# Nanobody mutations against an AB hydrolase-1 domain-containing protein

The target was an AB hydrolase-1 domain-containing protein from Candidatus Curtissbacteria.

Target sequence, possibly a single domain: MFREKRSFKNSRGLNLLAIFEGRNRNSPAVVMCHGFGSSKDSESTSDLAQKLITSGFNVYRFDFTGCGQSEGNLDQCTPNAGLDDLSSAVRNLGKEKFALYGSSYGGFISLMYASGKKITSS

Starting nanobody, numbered sequentially rather than by an antibody scheme: QVQLVESGGGLVQPGGSLRLSCAASGSIDPAVEMGWYRQAPGEQRESVASMNRFGVTHYADSVKGRFTISRDNAKNTVALQMNSLKPEDTAVYYCHAIVQEGLTFHLYWGQGTQVTVSS

Computed backbone of the complex, before any changes:
Amino acid sequence: MFREKRSFKNSRGLNLLAIFEGRNRNSPAVVMCHGFGSSKDSESTSDLAQKLITSGFNVYRFDFTGCGQSEGNLDQCTPNAGLDDLSSAVRNLGKEKFALYGSSYGGFISLMYASGKKITSS
Amino acid sequence: QVQLVESGGGLVQPGGSLRLSCAASGSIDPAVEMGWYRQAPGEQRESVASMNRFGVTHYADSVKGRFTISRDNAKNTVALQMNSLKPEDTAVYYCHAIVQEGLTFHLYWGQGTQVTVSS
């Protein structure tokens, strides 16, 4: 078992906080993107992280701009800010392979990061 | 499999300029992100510049105002214009790309190109 507290700067110079946690460093990594106004430390985020770790994943969870222990204000938690934060988190993770998990706001950011296309309603 | 092919490195005097280029072969879609890292002898590899497919850029503080990253998504290429070069910029420069493959994301690295800034 390992648990690493990390900090890193996004492209706008704001310091963001993360936790990288798992059983075996060679296991697949999942980056968790929390919902609007939530944090990496919310009960729901923490509970899911432990379930993922038990299932054999490493988990990287971070606080978006203006959320949790990260710098900034909640009104700065925009789609563009979220994309910048996620890109910066991936650089800090430093793994050659990872998957994304996101809920609500974090779900939007994850989808925009992944596809680069808007999702149609069809 | 994606392969990254770098070019443009070399020897230049302080204050000079170089342009690095990198092309991704084997990829059918634009990379989620492309960019450049560098590693000097005895140092850790550090991010220099990157750009996502929407044109959002990141620059290391040490290169802001001197380096400019650009992409051509249709050709899956990235370039780094390096101006006002300093001896401290001497390093092996690695192209990198983040490519989505199914439900996961993969980082690919080039072999590196040497940039030497010396009188």

All structures, and all gains and losses in binding, were computational estimates rather than measurements.

## F54Y/F105P

The starting nanobody served as the template, the best design on which each mutant was built. It could not be placed reliably on the target, so its Phe54 in CDR2 and Phe105 in CDR3 had no assignable partners. Under F54Y/F105P, the predicted interface became weaker. Tyrosine added a hydroxyl, while proline removed an aromatic ring and a backbone NH, but no dependable contacts linked either change to the loss.

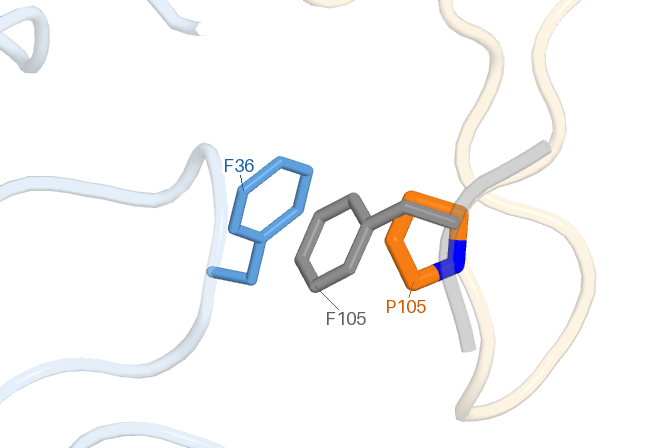
F105P near target Phe36, with the old binder laid onto the new pose, the old side chain gray, the new one orange and the target blue. Dashes in these pictures mark polar contacts in a single prediction; a bond that most other predictions lack is treated as absent in the text.

## E33R/I98V/L107I

This mutant reversed the charge of Glu33 in CDR1, shortened Ile98 in CDR3 and moved the branch point of Leu107 in the same loop. None had established target contacts. For this variant, the computed strength of binding shrank. Its position on the target was uncertain, leaving the cause open.

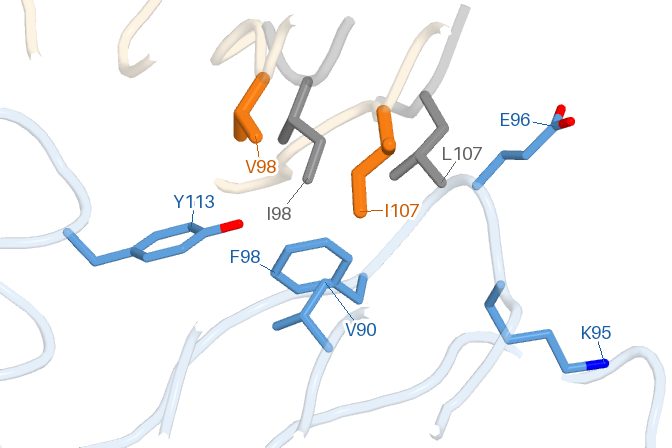
L107I and I98V with target Val90, Lys95, Glu96, Phe98 and Tyr113.

## S50K/T104L/F105R

Positive side chains replaced Ser50 in CDR2 and Phe105 in CDR3, and the binder's polar Thr104 became leucine. What the old residues touched was unknown. Probably, S50K/T104L/F105R left the nanobody binding less tightly, by prediction. No trustworthy complex emerged to show whether the added charge was responsible.

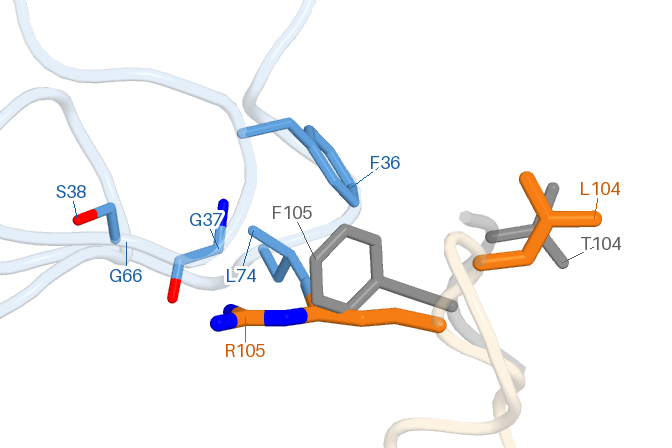
F105R and T104L near target Phe36, Gly37, Ser38, Gly66 and Leu74, with the old binder laid onto the new pose.

## F105W

Phe105 in CDR3, whose partners were undefined, was enlarged to tryptophan. With F105W, the nanobody likely ranked below the template in predicted binding. The loss could be assigned to this lone mutation, although there were no reliable contacts to explain why the larger ring was disfavored.

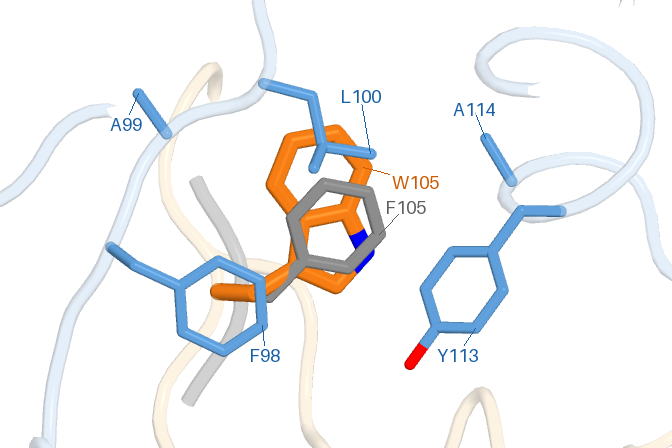
F105W with target Phe98, Ala99, Leu100, Tyr113 and Ala114.

## V32F/S50Y

Val32 in CDR1 and Ser50 in CDR2, both small and without known partners, became aromatic. Under V32F/S50Y, the modelled interface weakened. Large rings can either fill gaps or crowd their neighbors, and this complex was too uncertain to show what they did.

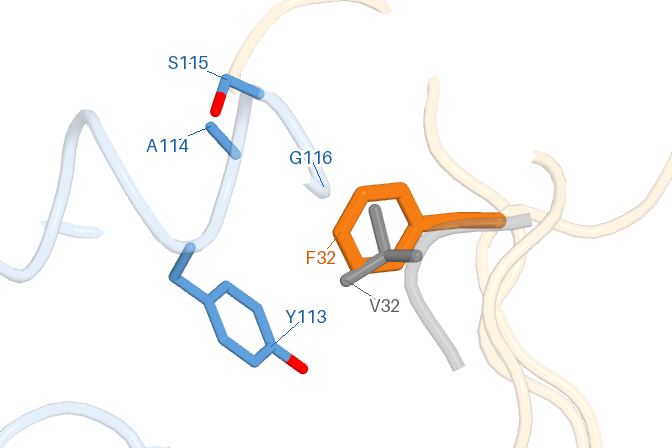
V32F with target Tyr113, Ala114, Ser115 and Gly116.

## R53K/F54I/F105L

In CDR2, Arg53 became lysine and Phe54 isoleucine, while Phe105 in CDR3 became leucine. The original contacts were unresolved. These mutations were predicted to leave the nanobody holding the target less tightly. They preserved charge and traded flat rings for branched chains, but no settled binding mode connected that chemistry to the result.

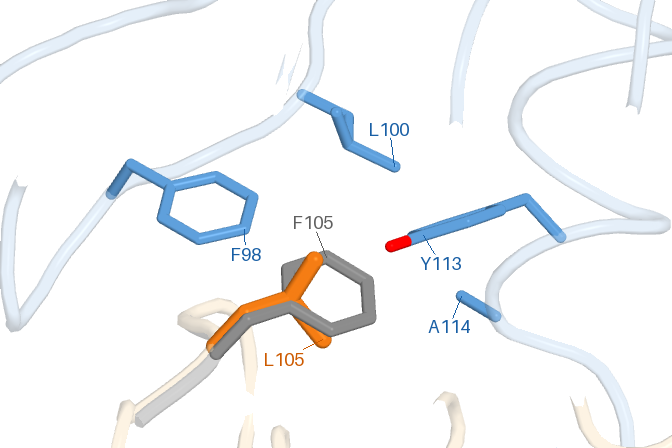
F105L with target Phe98, Leu100, Tyr113 and Ala114.

## F105G/L107D

Two hydrophobic CDR3 residues with undetermined contacts changed: Phe105 lost its side chain and Leu107 became acidic. With F105G/L107D, the nanobody likely fell below the template as a modelled binder. A floppier, less hydrophobic loop may have been costly, though there was no dependable structure to support that inference.

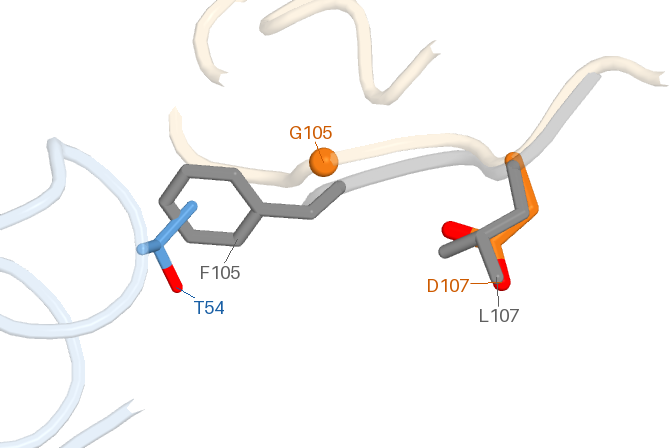
F105G and L107D near target Thr54, with the old binder laid onto the new pose.

## V32I/F54L/L103V

This mutant changed one hydrophobic residue per loop: Val32 in CDR1, Phe54 in CDR2 and Leu103 in CDR3, none with an identified partner. For this variant, the expected binding strength declined. All three positions stayed nonpolar, and the uncertain placement gave no clue as to which change in shape mattered.

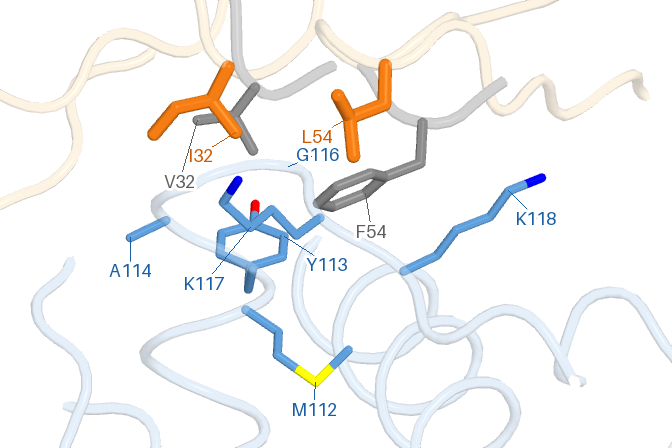
F54L and V32I with target Met112, Tyr113, Ala114, Gly116, Lys117 and Lys118.

## Q100L/F105L/L107I

Within CDR3, Gln100 and Phe105 became leucines and Leu107 became isoleucine. Their earlier contacts could not be assigned. The prediction was that these mutations left the nanobody bound more loosely. The mutant also lacked a reliable position on the target, so the loss went unexplained.

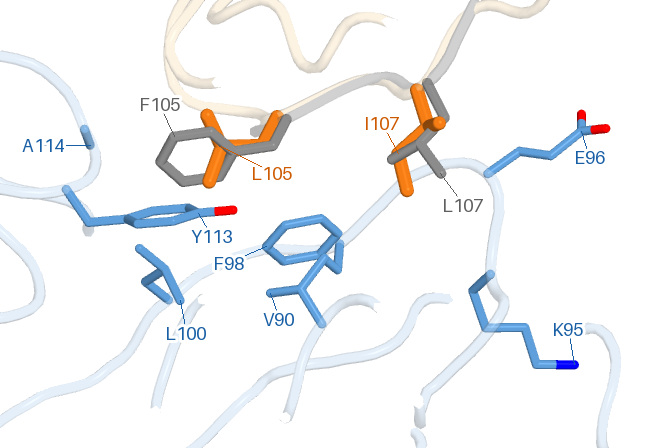
F105L and L107I with target Val90, Lys95, Glu96, Phe98, Leu100, Tyr113 and Ala114.

## V56P/F105Y/L107R

Val56 in CDR2 became proline, while in CDR3 Phe105 gained a hydroxyl and Leu107 became arginine. None of the old residues had defined partners. For this variant, the predicted strength of binding grew greatly, and it became the template.

The nanobody now had a well-defined placement. Its Pro56 rested against target Leu83. Its Tyr105 lay among target Phe98, Leu100, Tyr113 and Ala114 and formed a backbone-to-backbone hydrogen bond with Phe98. Binder Arg107 hydrogen-bonded to the backbone of target Val90 and Lys95, touched Gly94 and Glu96, and paired its own backbone with that of Glu96.

CDR3 thus appeared to run along the edge of a target strand. Arginine can donate hydrogen bonds to backbone carbonyls, which the leucine side chain cannot, and proline may have stiffened CDR2. Because the three mutations arrived together, none could be credited alone.

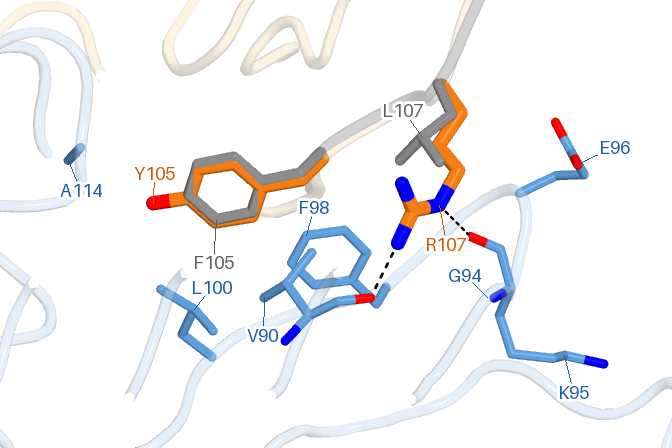
F105Y and L107R with target Val90, Gly94, Lys95, Glu96, Phe98, Leu100 and Ala114.

## S50T/R53K/Y105F

Three conservative mutations were made in the new template. In CDR2, Ser50 had hydrogen-bonded to target Arg91, and Arg53 had bonded to the backbone of target Ala114 while touching Gly116. In CDR3, Tyr105 had occupied the hydrophobic patch around target Phe98. Probably, S50T/R53K/Y105F left the modelled nanobody binding less tightly, and it was not kept.

Binder Thr50 and Phe105 reproduced their predecessors' contacts, whereas Lys53 lost those of arginine and only leaned on target Ser115. The missing bond to the target backbone was a plausible cause, although a role for the tyrosine hydroxyl could not be excluded.

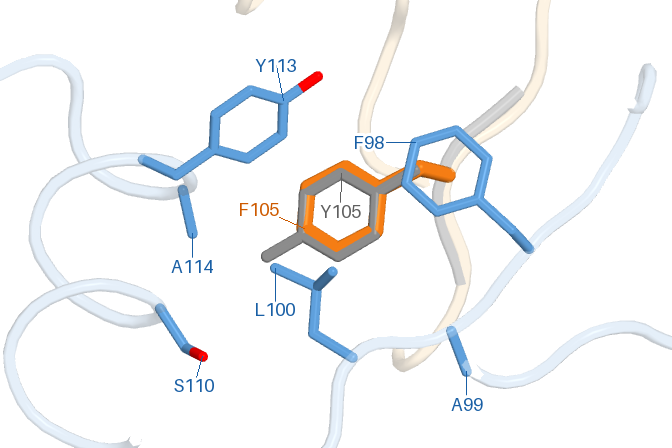
Y105F with target Phe98, Ala99, Leu100, Ser110, Tyr113 and Ala114.

## R53K/Q100M/Y105W

Binder Arg53, which had engaged target Ala114 and Gly116, again became lysine. In CDR3, methionine replaced Gln100, which had only grazed target Ala114 and Lys117, and tryptophan replaced Tyr105 on the hydrophobic patch. With these mutations, the nanobody likely ranked far below the template in predicted binding.

The mutant could no longer be placed with confidence. Losing arginine's hydrogen bond while enlarging the ring at position 105 may have disturbed both loops, but the separate effects were unresolved.

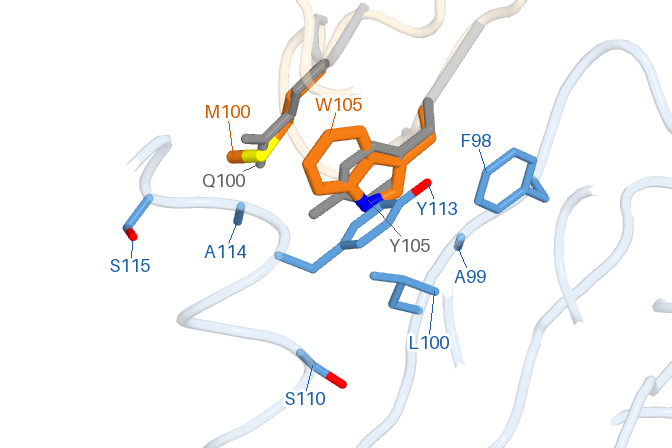
Y105W and Q100M with target Phe98, Leu100, Ser110, Tyr113, Ala114 and Ser115.

## D29W/Y105W

Tryptophan replaced both Asp29 in CDR1, which had lain against target Lys117, and Tyr105 in CDR3, which had covered the patch around target Phe98. Under D29W/Y105W, the computed interface became much weaker, and the template stood.

Binder Trp29 found no consistent partner. Trp105 kept the tyrosine's contacts and added target Ala99, and binder Thr104 newly touched target Phe98. In CDR2, however, Asn52 lost its packing against target Leu83, and Thr57 lost its backbone hydrogen bond to target Ser11. The bulkier ring may have shifted the nanobody at CDR2's expense, and removing an acidic residue beside a lysine may have added to the cost.

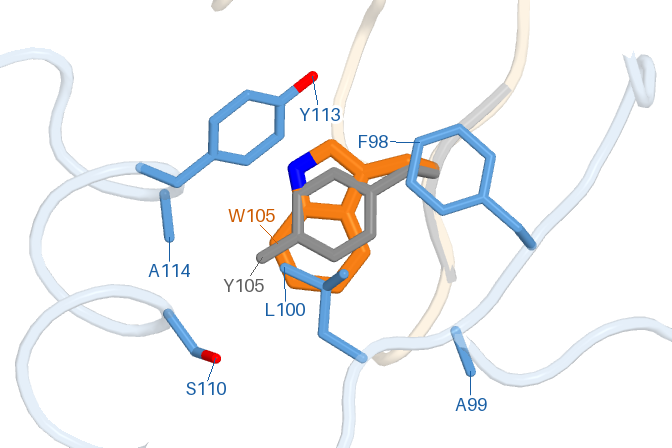
Y105W with target Phe98, Ala99, Leu100, Ser110, Tyr113 and Ala114.

## H58Y/H106R

His58 in CDR2 had both hydrogen-bonded to and rested on target Arg91, while His106 in CDR3 had lain against target Lys97. For the H58Y/H106R variant, the predicted strength of binding grew, and both mutations were carried forward.

Binder Tyr58 stayed against target Arg91 without the hydrogen bond, and binder Arg106 stayed against target Lys97 despite their like charges. A broader aromatic face may have suited the target's arginine better, but the contacts did not clearly explain the gain, and neither mutation was tested alone.

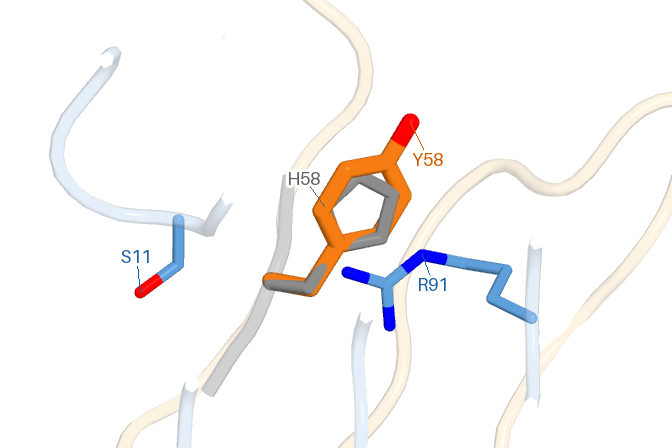
H58Y with target Ser11 and Arg91.

## N52L

Asn52 in CDR2, which had hydrogen-bonded to target Ser87, became the similarly sized but nonpolar leucine. N52L was predicted to leave the nanobody binding more tightly, and this mutant became the template.

Binder Leu52 gave up the hydrogen bond and settled against target Leu83 and Tyr113, both in helices. Covering these hydrophobic side chains was probably worth more than a polar bond that water could also supply.

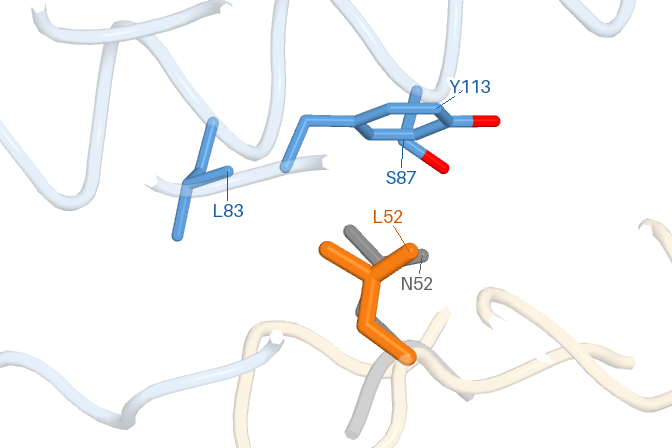
N52L with target Leu83, Ser87 and Tyr113.

## N52L/V56P/H58Y/F105Y/H106R/L107R

The best design carried these six mutations. It had a confidently modelled interface and was predicted to bind far better than the starting nanobody.

Final sequence: QVQLVESGGGLVQPGGSLRLSCAASGSIDPAVEMGWYRQAPGEQRESVASMLRFGPTYYADSVKGRFTISRDNAKNTVALQMNSLKPEDTAVYYCHAIVQEGLTYRRYWGQGTQVTVSS

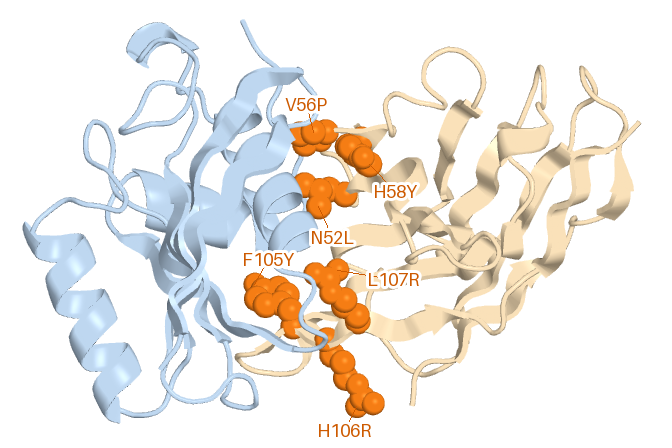
The whole final complex, with the target pale blue, the binder pale orange and the side chains that differ from the start as orange spheres.

The predictions favored a CDR3 that paired its backbone with target Glu96 and Phe98. That loop did best with tyrosine at position 105, against target Phe98, Leu100 and Tyr113, and arginine at 107, reaching the backbone of target Val90 and Lys95. Arginine at binder position 106 was at least tolerated.

In CDR2, they favored nonpolar leucine at 52 and proline at 56 over target Leu83, arginine at 53 for the backbone of target Ala114, and tyrosine at 58 against target Arg91. Unchanged binder residues supplied further hydrogen bonds: Glu33 to target Ser87, the Phe54 backbone to target Gly116, and framework Trp109 to target Glu96.

The clearest choice to avoid was tryptophan at binder position 105, which lowered predicted binding alone and in both combinations. Lysine at 53 and tryptophan at 29 also appeared only in losing mutants, though always alongside other mutations.